The target was a MaoC-like protein from Peptoniphilus.

Target sequence: MRLNKDDEVVYERIFTEKDLKDYATNANFWGKHHEIPNDRGEYLLQGLLTASLTNKIGGDYDILMYRMEFDFLKKAYTGRKLKCVNVVDSLINKGGKNFIDIISDVYDENGDHLLHGFLRGILLD

Starting binder sequence: STIRDLLGLKPNEAIFELTIEGPDDNGDPLIVEAVSLLIHNPKTGEVDIEIKELKIKGKDKKKARQLVLAASRMLAANFFS

The two are predicted to dock like this:
Amino acid sequence: MRLNKDDEVVYERIFTEKDLKDYATNANFWGKHHEIPNDRGEYLLQGLLTASLTNKIGGDYDILMYRMEFDFLKKAYTGRKLKCVNVVDSLINKGGKNFIDIISDVYDENGDHLLHGFLRGILLD
Amino acid sequence: STIRDLLGLKPNEAIFELTIEGPDDNGDPLIVEAVSLLIHNPKTGEVDIEIKELKIKGKDKKKARQLVLAASRMLAANFFS
Repeated sequence: MRLNKDDEVVYERIFTEKDLKDYATNANFWGKHHEIPNDRGEYLLQGLLTASLTNKIGGDYDILMYRMEFDFLKKAYTGRKLKCVNVVDSLINKGGKNFIDIISDVYDENGDHLLHGFLRGILLD
Repeated sequence: STIRDLLGLKPNEAIFELTIEGPDDNGDPLIVEAVSLLIHNPKTGEVDIEIKELKIKGKDKKKARQLVLAASRMLAANFFS
């Protein structure tokens, strides 16, 4: 389970109303904008719930993230398939530690760019 | 932990740097830069969050702080779980 520079790790997920409510409860992040569905019965995701897709690579490859940058570009909704593309931008050994930089981007199924992210961490063996 | 050794932190602590940019709830520009100290209580499983640095460019200061705390909790779940 190793990563190399330029490797691509892709995750897909559909968030539900339950996911949105669980996130609001667990993160204490409530808002009226997330409680009223649109004309299609879809709920607006919290931006950070969308961003949580970028963190899955850290759990799967044992990366201890210590810096994150997020750029929220467009609204994301429940019931739509989201695609998170993570690209290893840099992997450098310094002092016996593997420092990793990851460029993360989230798209919806229409191809709209919802979120741009940068993640920095230590890749554990 | 490797990250704890690099930062001189206790085993139950972590430091995270966060930058968040995007529109607030009204569509106005918001840029937030923060450094958070996360302190895990192994007996209760709770994580305390201390915001060590906070820089906000934008109108909605309350939302900015909420974003920092929520992002820090997301990192805490990844780091301590």

All structures and effects on binding came from computational prediction, and none was measured.

## Mutant 1: L18→H

The mutation L18→H, in the binder's first strand, was predicted to be severely damaging. In the starting design, which served as the first template, L18 lay against target M68. With histidine, the binder could not be placed reliably, perhaps because a polar ring is a poor neighbor for a nonpolar methionine. The template kept L18.

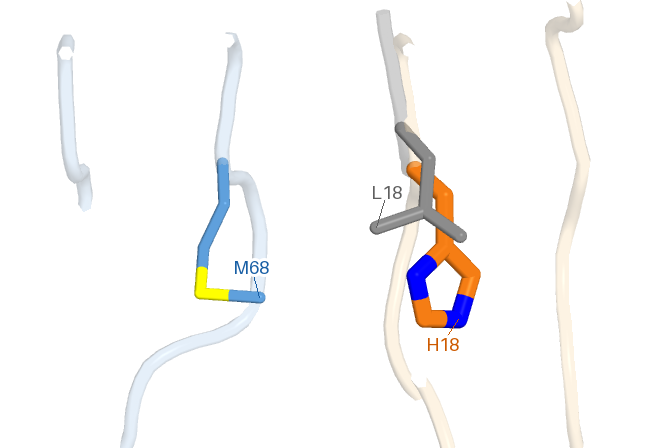
Binder L18→H beside target M68, with the old side chain in gray, the new one in orange and the target in blue. These views use one predicted model apiece and draw its polar contacts as dashes; the description keeps to bonds found in a majority of the models.

## Mutant 2: F79→L

F79→L, in the binder's second helix, was predicted to be tolerated, with no real gain or loss. Leucine rested against target L64 as phenylalanine had, although binder F16 lost touch with target Y66. An aromatic ring seemed unnecessary for the L64 contact. The template was unchanged.

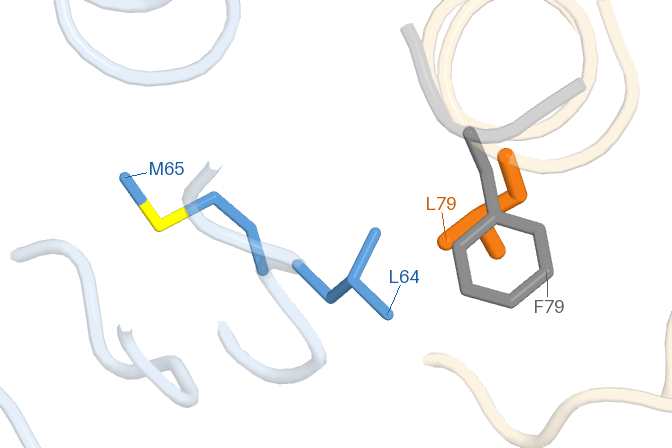
Binder F79→L with target L64 and M65.

## Mutant 3: E21→D

The predicted effect of E21→D, in the first strand, was neutral. Aspartate kept the backbone hydrogen bonds to target F70 and F72, and like glutamate it held a negative charge near target D71. Shortening the side chain presumably left that repulsion in place. Binder F16 again lost its contact with target Y66, and the mutation was not retained.

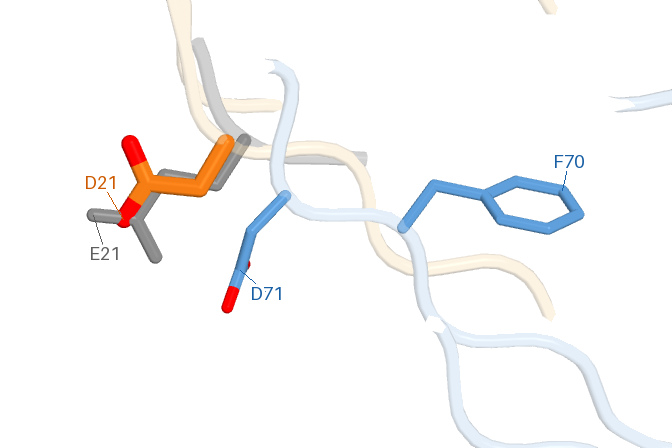
Binder E21→D near target F70 and D71.

## Mutant 4: L18→F and M74→Y

Combining L18→F in the first strand with M74→Y in the second helix gave a mutant that was inferior by the score. F18 still met target M68, but Y74 exchanged methionine's partners, target S52 and F70, for Y23, F29, Q46, L48 and L49.

The whole binder shifted. Its I3 moved from target Y66 to K97 and L124, and its R4 formed a salt bridge with target D62. Target Y66 also lost its contact with binder F16 and its backbone hydrogen bond with binder E17. The new contacts may not have compensated for the disturbed strand pairing, though neither mutation could be blamed alone. Both were dropped.

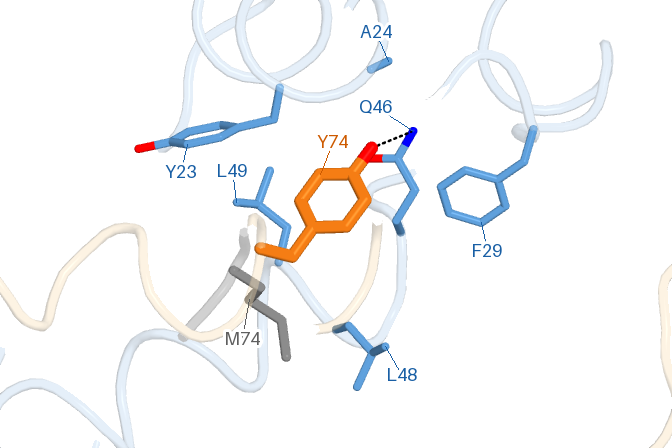
Binder M74→Y among target Y23, A24, F29, Q46, L48 and L49, with the old binder overlaid on the new pose.

## Mutant 5: L75→N

With L75→N in the second helix, the binder was predicted to bind more tightly. Leucine had simply leaned on target M68. Asparagine kept that contact and added a hydrogen bond to the backbone of target M65, while binder F79 reached target Y66. A polar side chain can repay the cost of leaving water when it finds a partner, which probably happened here. This mutant became the template.

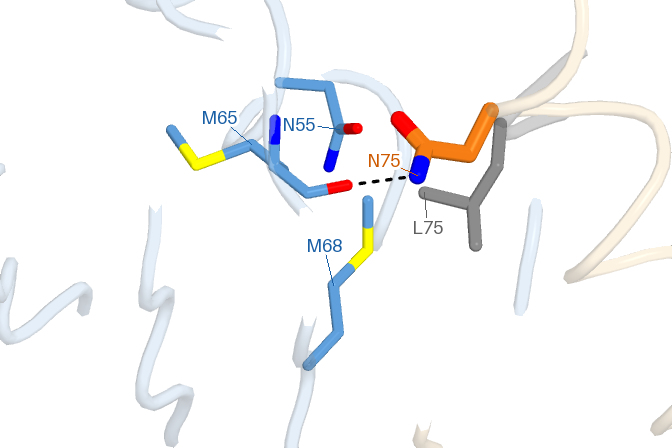
Binder L75→N with target N55, M65 and M68.

## Mutant 6: M74→W

M74→W, one position earlier in that helix, was computed to be unfavorable. Tryptophan stayed against target S52 and picked up A51 and N55, but gave up methionine's contact with F70. Binder F79 additionally touched target M65. As the tyrosine in mutant 4 had also left target F70, a flexible chain may reach this spot more easily than a rigid ring. M74 was kept.

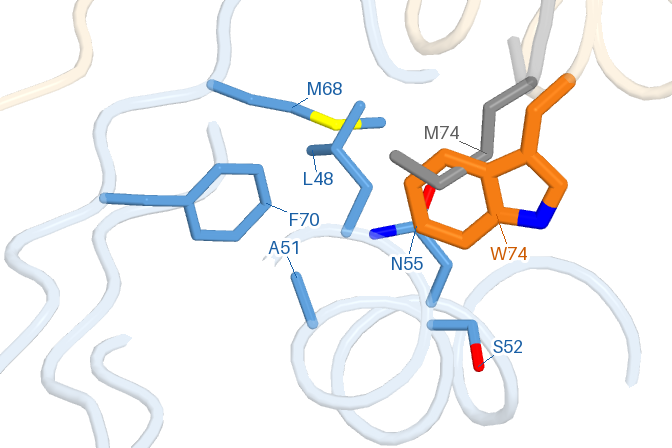
Binder M74→W amid target L48, A51, S52, N55, M68 and F70.

## Mutant 7: F16→H

The predicted effect of F16→H, in the first strand, was strongly negative. In the template, phenylalanine sat against target Y66 and M68, which histidine only grazed. Binder I3 also parted from target I122, and the hydrogen bond from binder N75 to target M65 disappeared. Nonpolar packing at position 16 may therefore have supported the neighboring contacts too. The template stayed as it was.

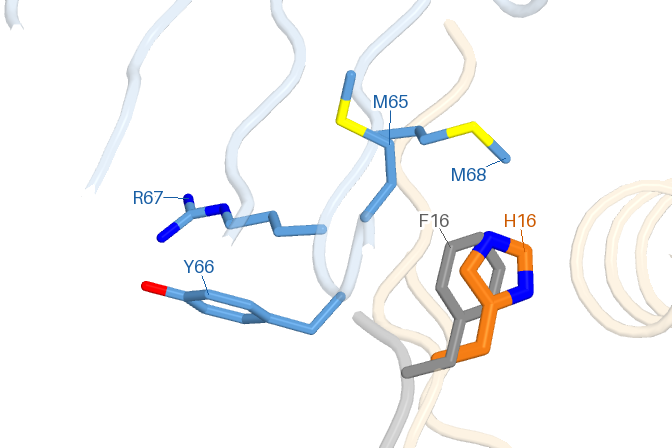
Binder F16→H facing target M65, Y66, R67 and M68.

## Mutant 8: N26→D

N26→D, in the loop after the first strand, was level with the template by the score. Aspartate preserved asparagine's hydrogen bond to target H33, plausibly because both offer an oxygen acceptor at the same reach. Binder I3 lost contact with target I122 at no evident cost. The mutation was not adopted.

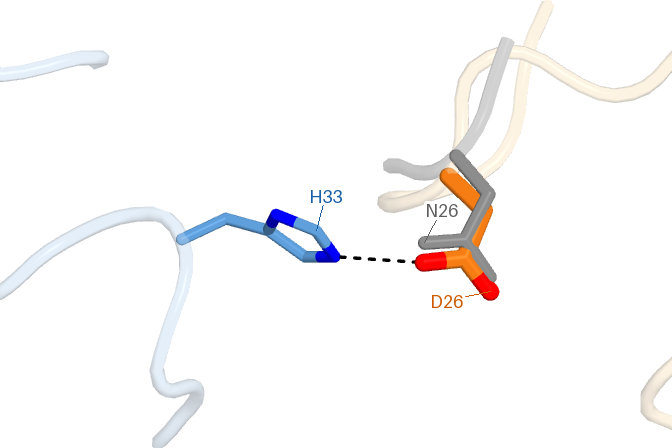
Binder N26→D next to target H33.

## Mutant 9: F16→Y and N26→T

Together, F16→Y in the strand and N26→T in the loop were predicted to be highly damaging. F16 had touched target Y66 and M68, and N26 had hydrogen-bonded to target H33, but the mutant gave no trustworthy arrangement to compare. A tyrosine hydroxyl in a nonpolar site would fit the earlier histidine result, although threonine could also have contributed. Neither was carried forward.

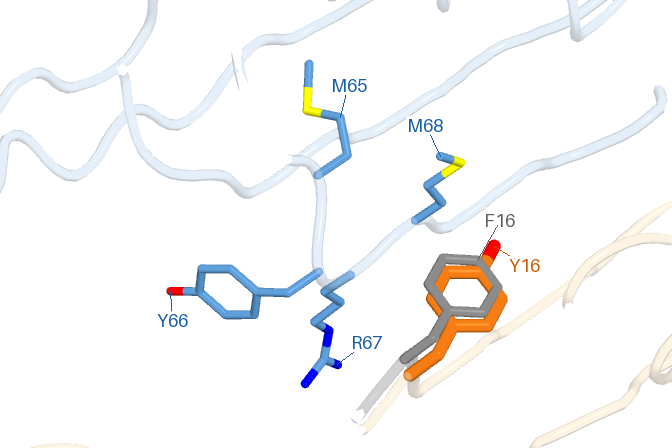
Binder F16→Y with target M65, Y66, R67 and M68, the mutant overlaid on the template's pose.

## Mutant 10: F16→S

The F16→S mutant was predicted to bind far more weakly. Its position on the target was uncertain, so no new contacts could be assigned. Small, polar serine presumably could not replace the nonpolar surface that this strand position had presented to target Y66 and M68. The template was unchanged.

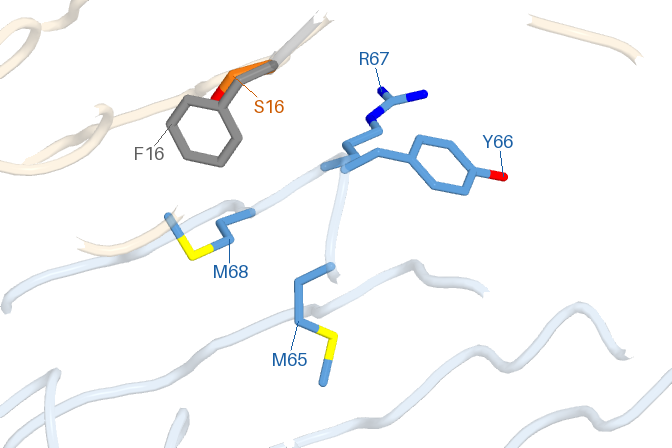
Binder F16→S alongside target M65, Y66, R67 and M68.

## Mutant 11: N75→W

N75→W, in the second helix, was computed to be very unfavorable. Asparagine had bonded to the backbone of target M65 and touched M68, whereas tryptophan yielded no dependable complex. The indole was probably too large for a space that had accepted leucine and asparagine, and unlikely to reproduce the amide's hydrogen bond. N75 stayed.

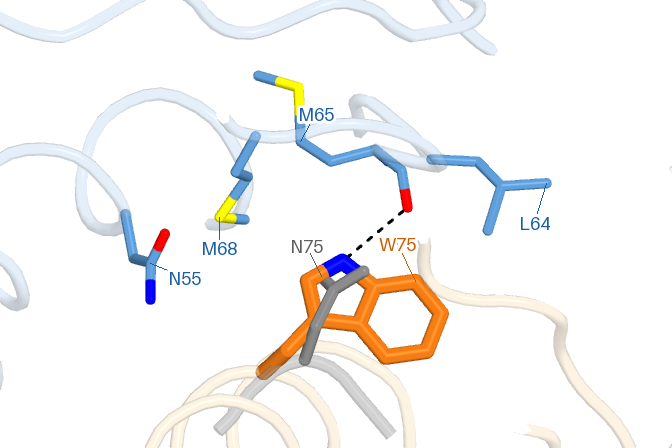
Binder N75→W with target N55, L64, M65 and M68.

## Mutant 12: Q66→I

The second-helix mutation Q66→I was predicted to be tolerated, without benefit. Both side chains lay against target F29, suggesting that glutamine's methylene groups already served that ring about as well as isoleucine could. Binder F79 gained a contact with target M65, but the template was not replaced.

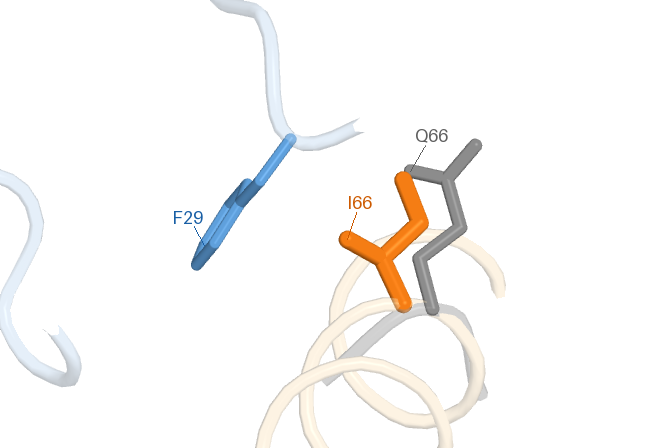
Binder Q66→I beside target F29.

## Mutant 13: P23→F

P23→F, in the loop following the first strand, was inferior by the score. Proline and phenylalanine each only brushed target F72, so the contacts did not explain the decline. One possibility was that proline's restricted backbone helped to shape the loop. The template kept P23.

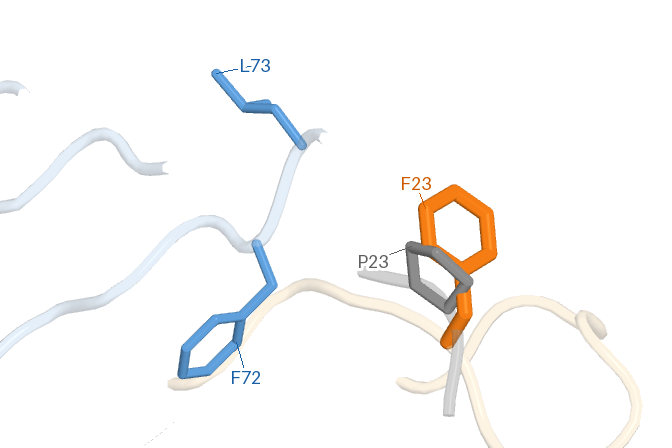
Binder P23→F near target F72 and L73.

## Mutant 14: A70→R

For A70→R, in the second helix, the predicted effect was sharply negative. Alanine's methyl group had rested on target F29, and with arginine no reliable placement emerged. The helix probably approached the target too closely here to admit a long, charged side chain. The mutation was discarded.

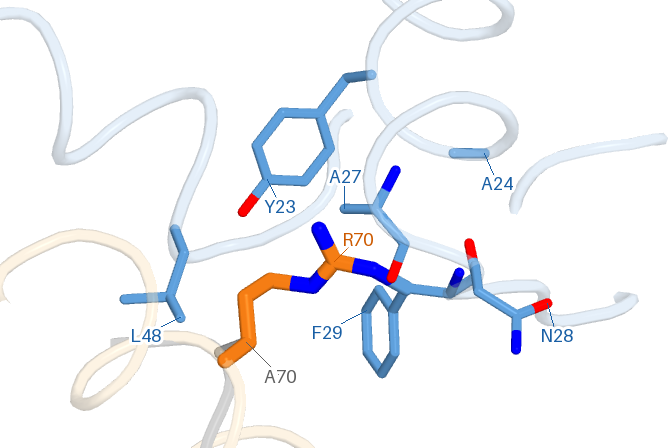
Binder A70→R among target Y23, A24, A27, N28, F29 and L48.

## Mutant 15: F16→L and E21→R

The first-strand pair F16→L and E21→R was predicted to be highly advantageous. Leucine maintained the contacts with target Y66 and M68 and added R67. Arginine kept the backbone hydrogen bonds to target F70 and F72, and it lay along target D71 in a salt bridge where glutamate had presented a like charge. Elsewhere, binder M74 gained target N55, and binder F79 left target Y66.

Turning repulsion into attraction was a plausible cause, as was a better nonpolar fit at position 16, but neither mutation was tested alone. Both joined N75 in the new template.

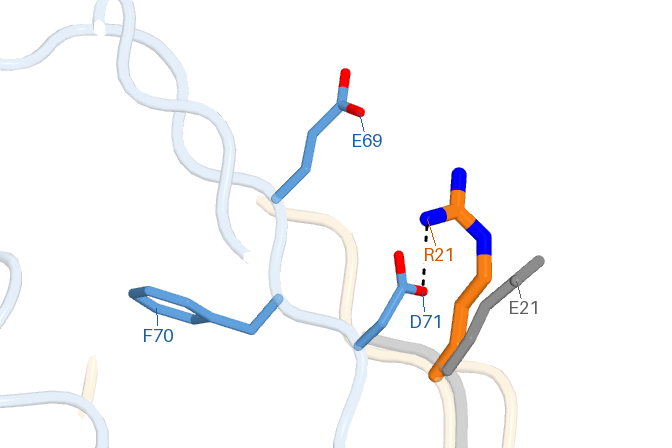
Binder E21→R with target E69, F70 and D71.

## Mutant 16: F79→V

F79→V, near the end of the second helix, was superior by the score. Phenylalanine had pressed against target L64, while valine made only glancing contact with L64 and M65. Binder N26 also stopped packing against target H33, though their hydrogen bond remained. These reduced contacts did not account for the gain. V79 was carried into the template.

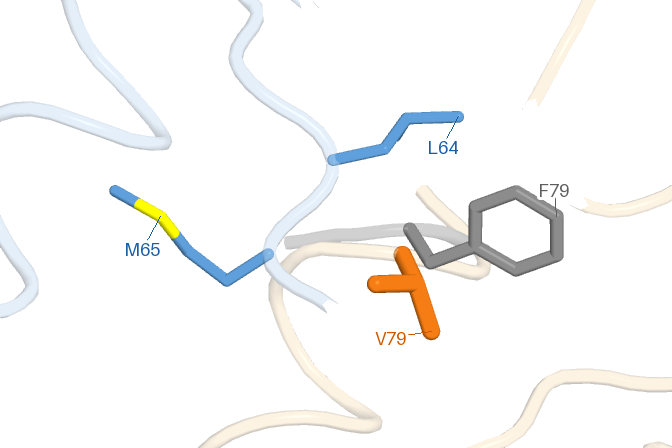
Binder F79→V near target L64 and M65.

## Mutant 17: E17→Y

E17→Y, in the first strand, was computed to be neutral. Tyrosine retained the backbone hydrogen bonds to target Y66 and M68 and still lay against R67. It lost the salt bridge to R67 and added side-chain contact with Y66. Either these changes offset each other or the salt bridge had contributed little. The template kept E17.

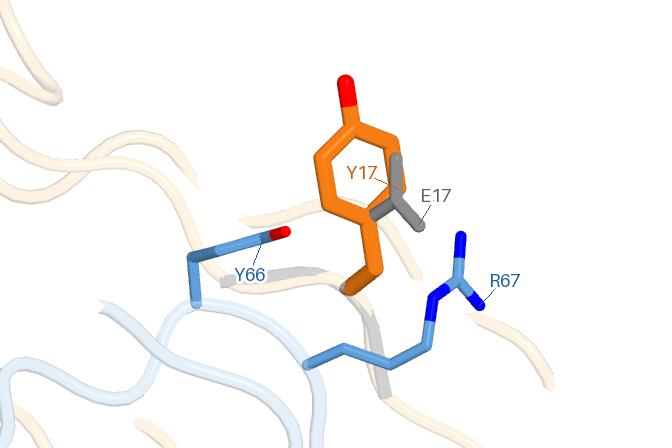
Binder E17→Y facing target Y66 and R67.

## Mutant 18: E17→V

With E17→V, the binder was predicted to bind about as tightly as the template. Valine, a good strand former, likewise kept the backbone bonds and the packing against target R67 without the salt bridge. In the binder's loop, D25 gained contact with target H34, and N26 settled back against target H33. Charge seemed dispensable at position 17, but valine was not adopted.

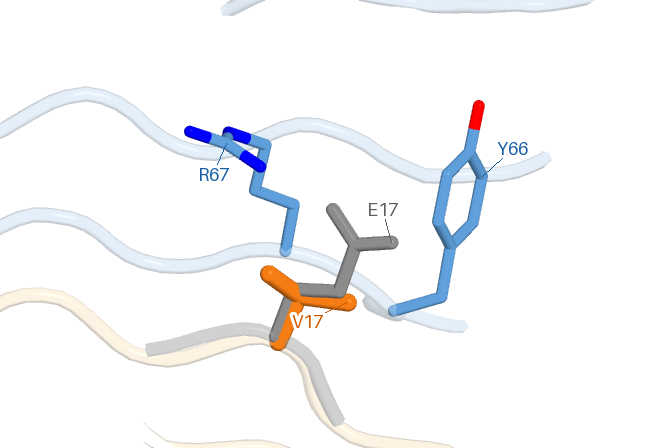
Binder E17→V with target Y66 and R67.

## Mutant 19: E17→G and L18→A

The adjacent strand mutations E17→G and L18→A were predicted to be tolerated, with little net change. Glycine lost the side-chain contacts with target R67 but preserved the backbone bonds to Y66 and M68. Alanine scarcely reached target M68, where leucine had met both M68 and F70.

Binder A70 and N75 gained contacts with target L48 and M68, respectively. Meanwhile, binder M74 left target M68, and the hydrogen bonds from binder N26 and K63 to target H33 and W30 were lost. Intact backbone pairing may have made the smaller side chains affordable, which suggested that mutant 1 had suffered more from gaining histidine than from losing leucine. The template was unchanged.

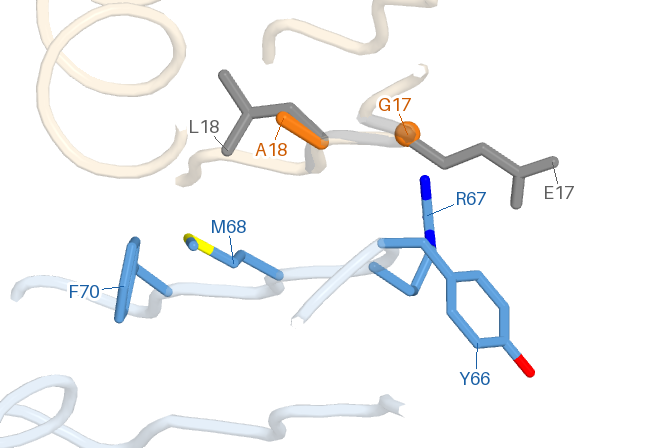
Binder E17→G and L18→A along target Y66, R67, M68 and F70.

## The final design and what the predictions favored

The best design was mutant 16, which carried F16→L, E21→R, L75→N and F79→V. It was predicted to bind far more tightly than the start, and its interface was modelled with confidence.

Final binder sequence: STIRDLLGLKPNEAILELTIRGPDDNGDPLIVEAVSLLIHNPKTGEVDIEIKELKIKGKDKKKARQLVLAASRMNAANVFS

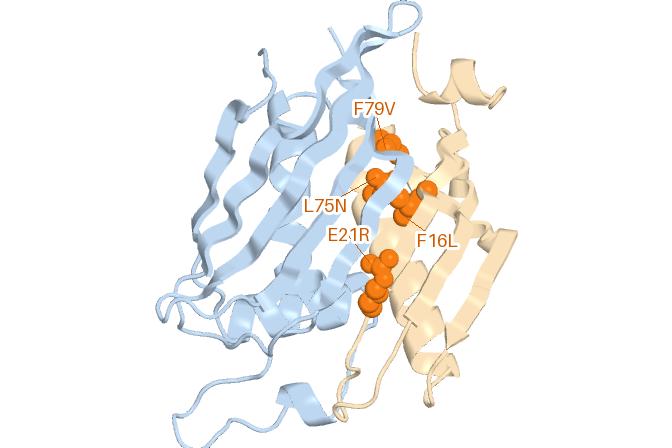
The final complex, with the target in pale blue, the binder in pale orange and the side chains that differ from the start as orange spheres.

The predictions favored a binder strand, residues 16 to 21, whose backbone paired with target Y66, M68, F70 and F72. The best version combined nonpolar leucine at 16 with positive arginine at 21, opposite target D71. Position 17 accepted varied side chains, and position 18 accepted leucine or, alongside G17, alanine.

The binder's second helix supplied the other main surface, running from target F29 and L48 to M65. There the predictions favored small alanine at 70, flexible methionine at 74 and asparagine at 75 to bond with the target backbone. Valine was preferred to phenylalanine at 79. In the binder's loop, either asparagine or aspartate at 26 could engage target H33.

The changes to avoid, as computed, were polar residues at binder position 16, histidine at 18, phenylalanine in place of P23, a long charged side chain at 70, and bulky aromatic rings at 74 or 75.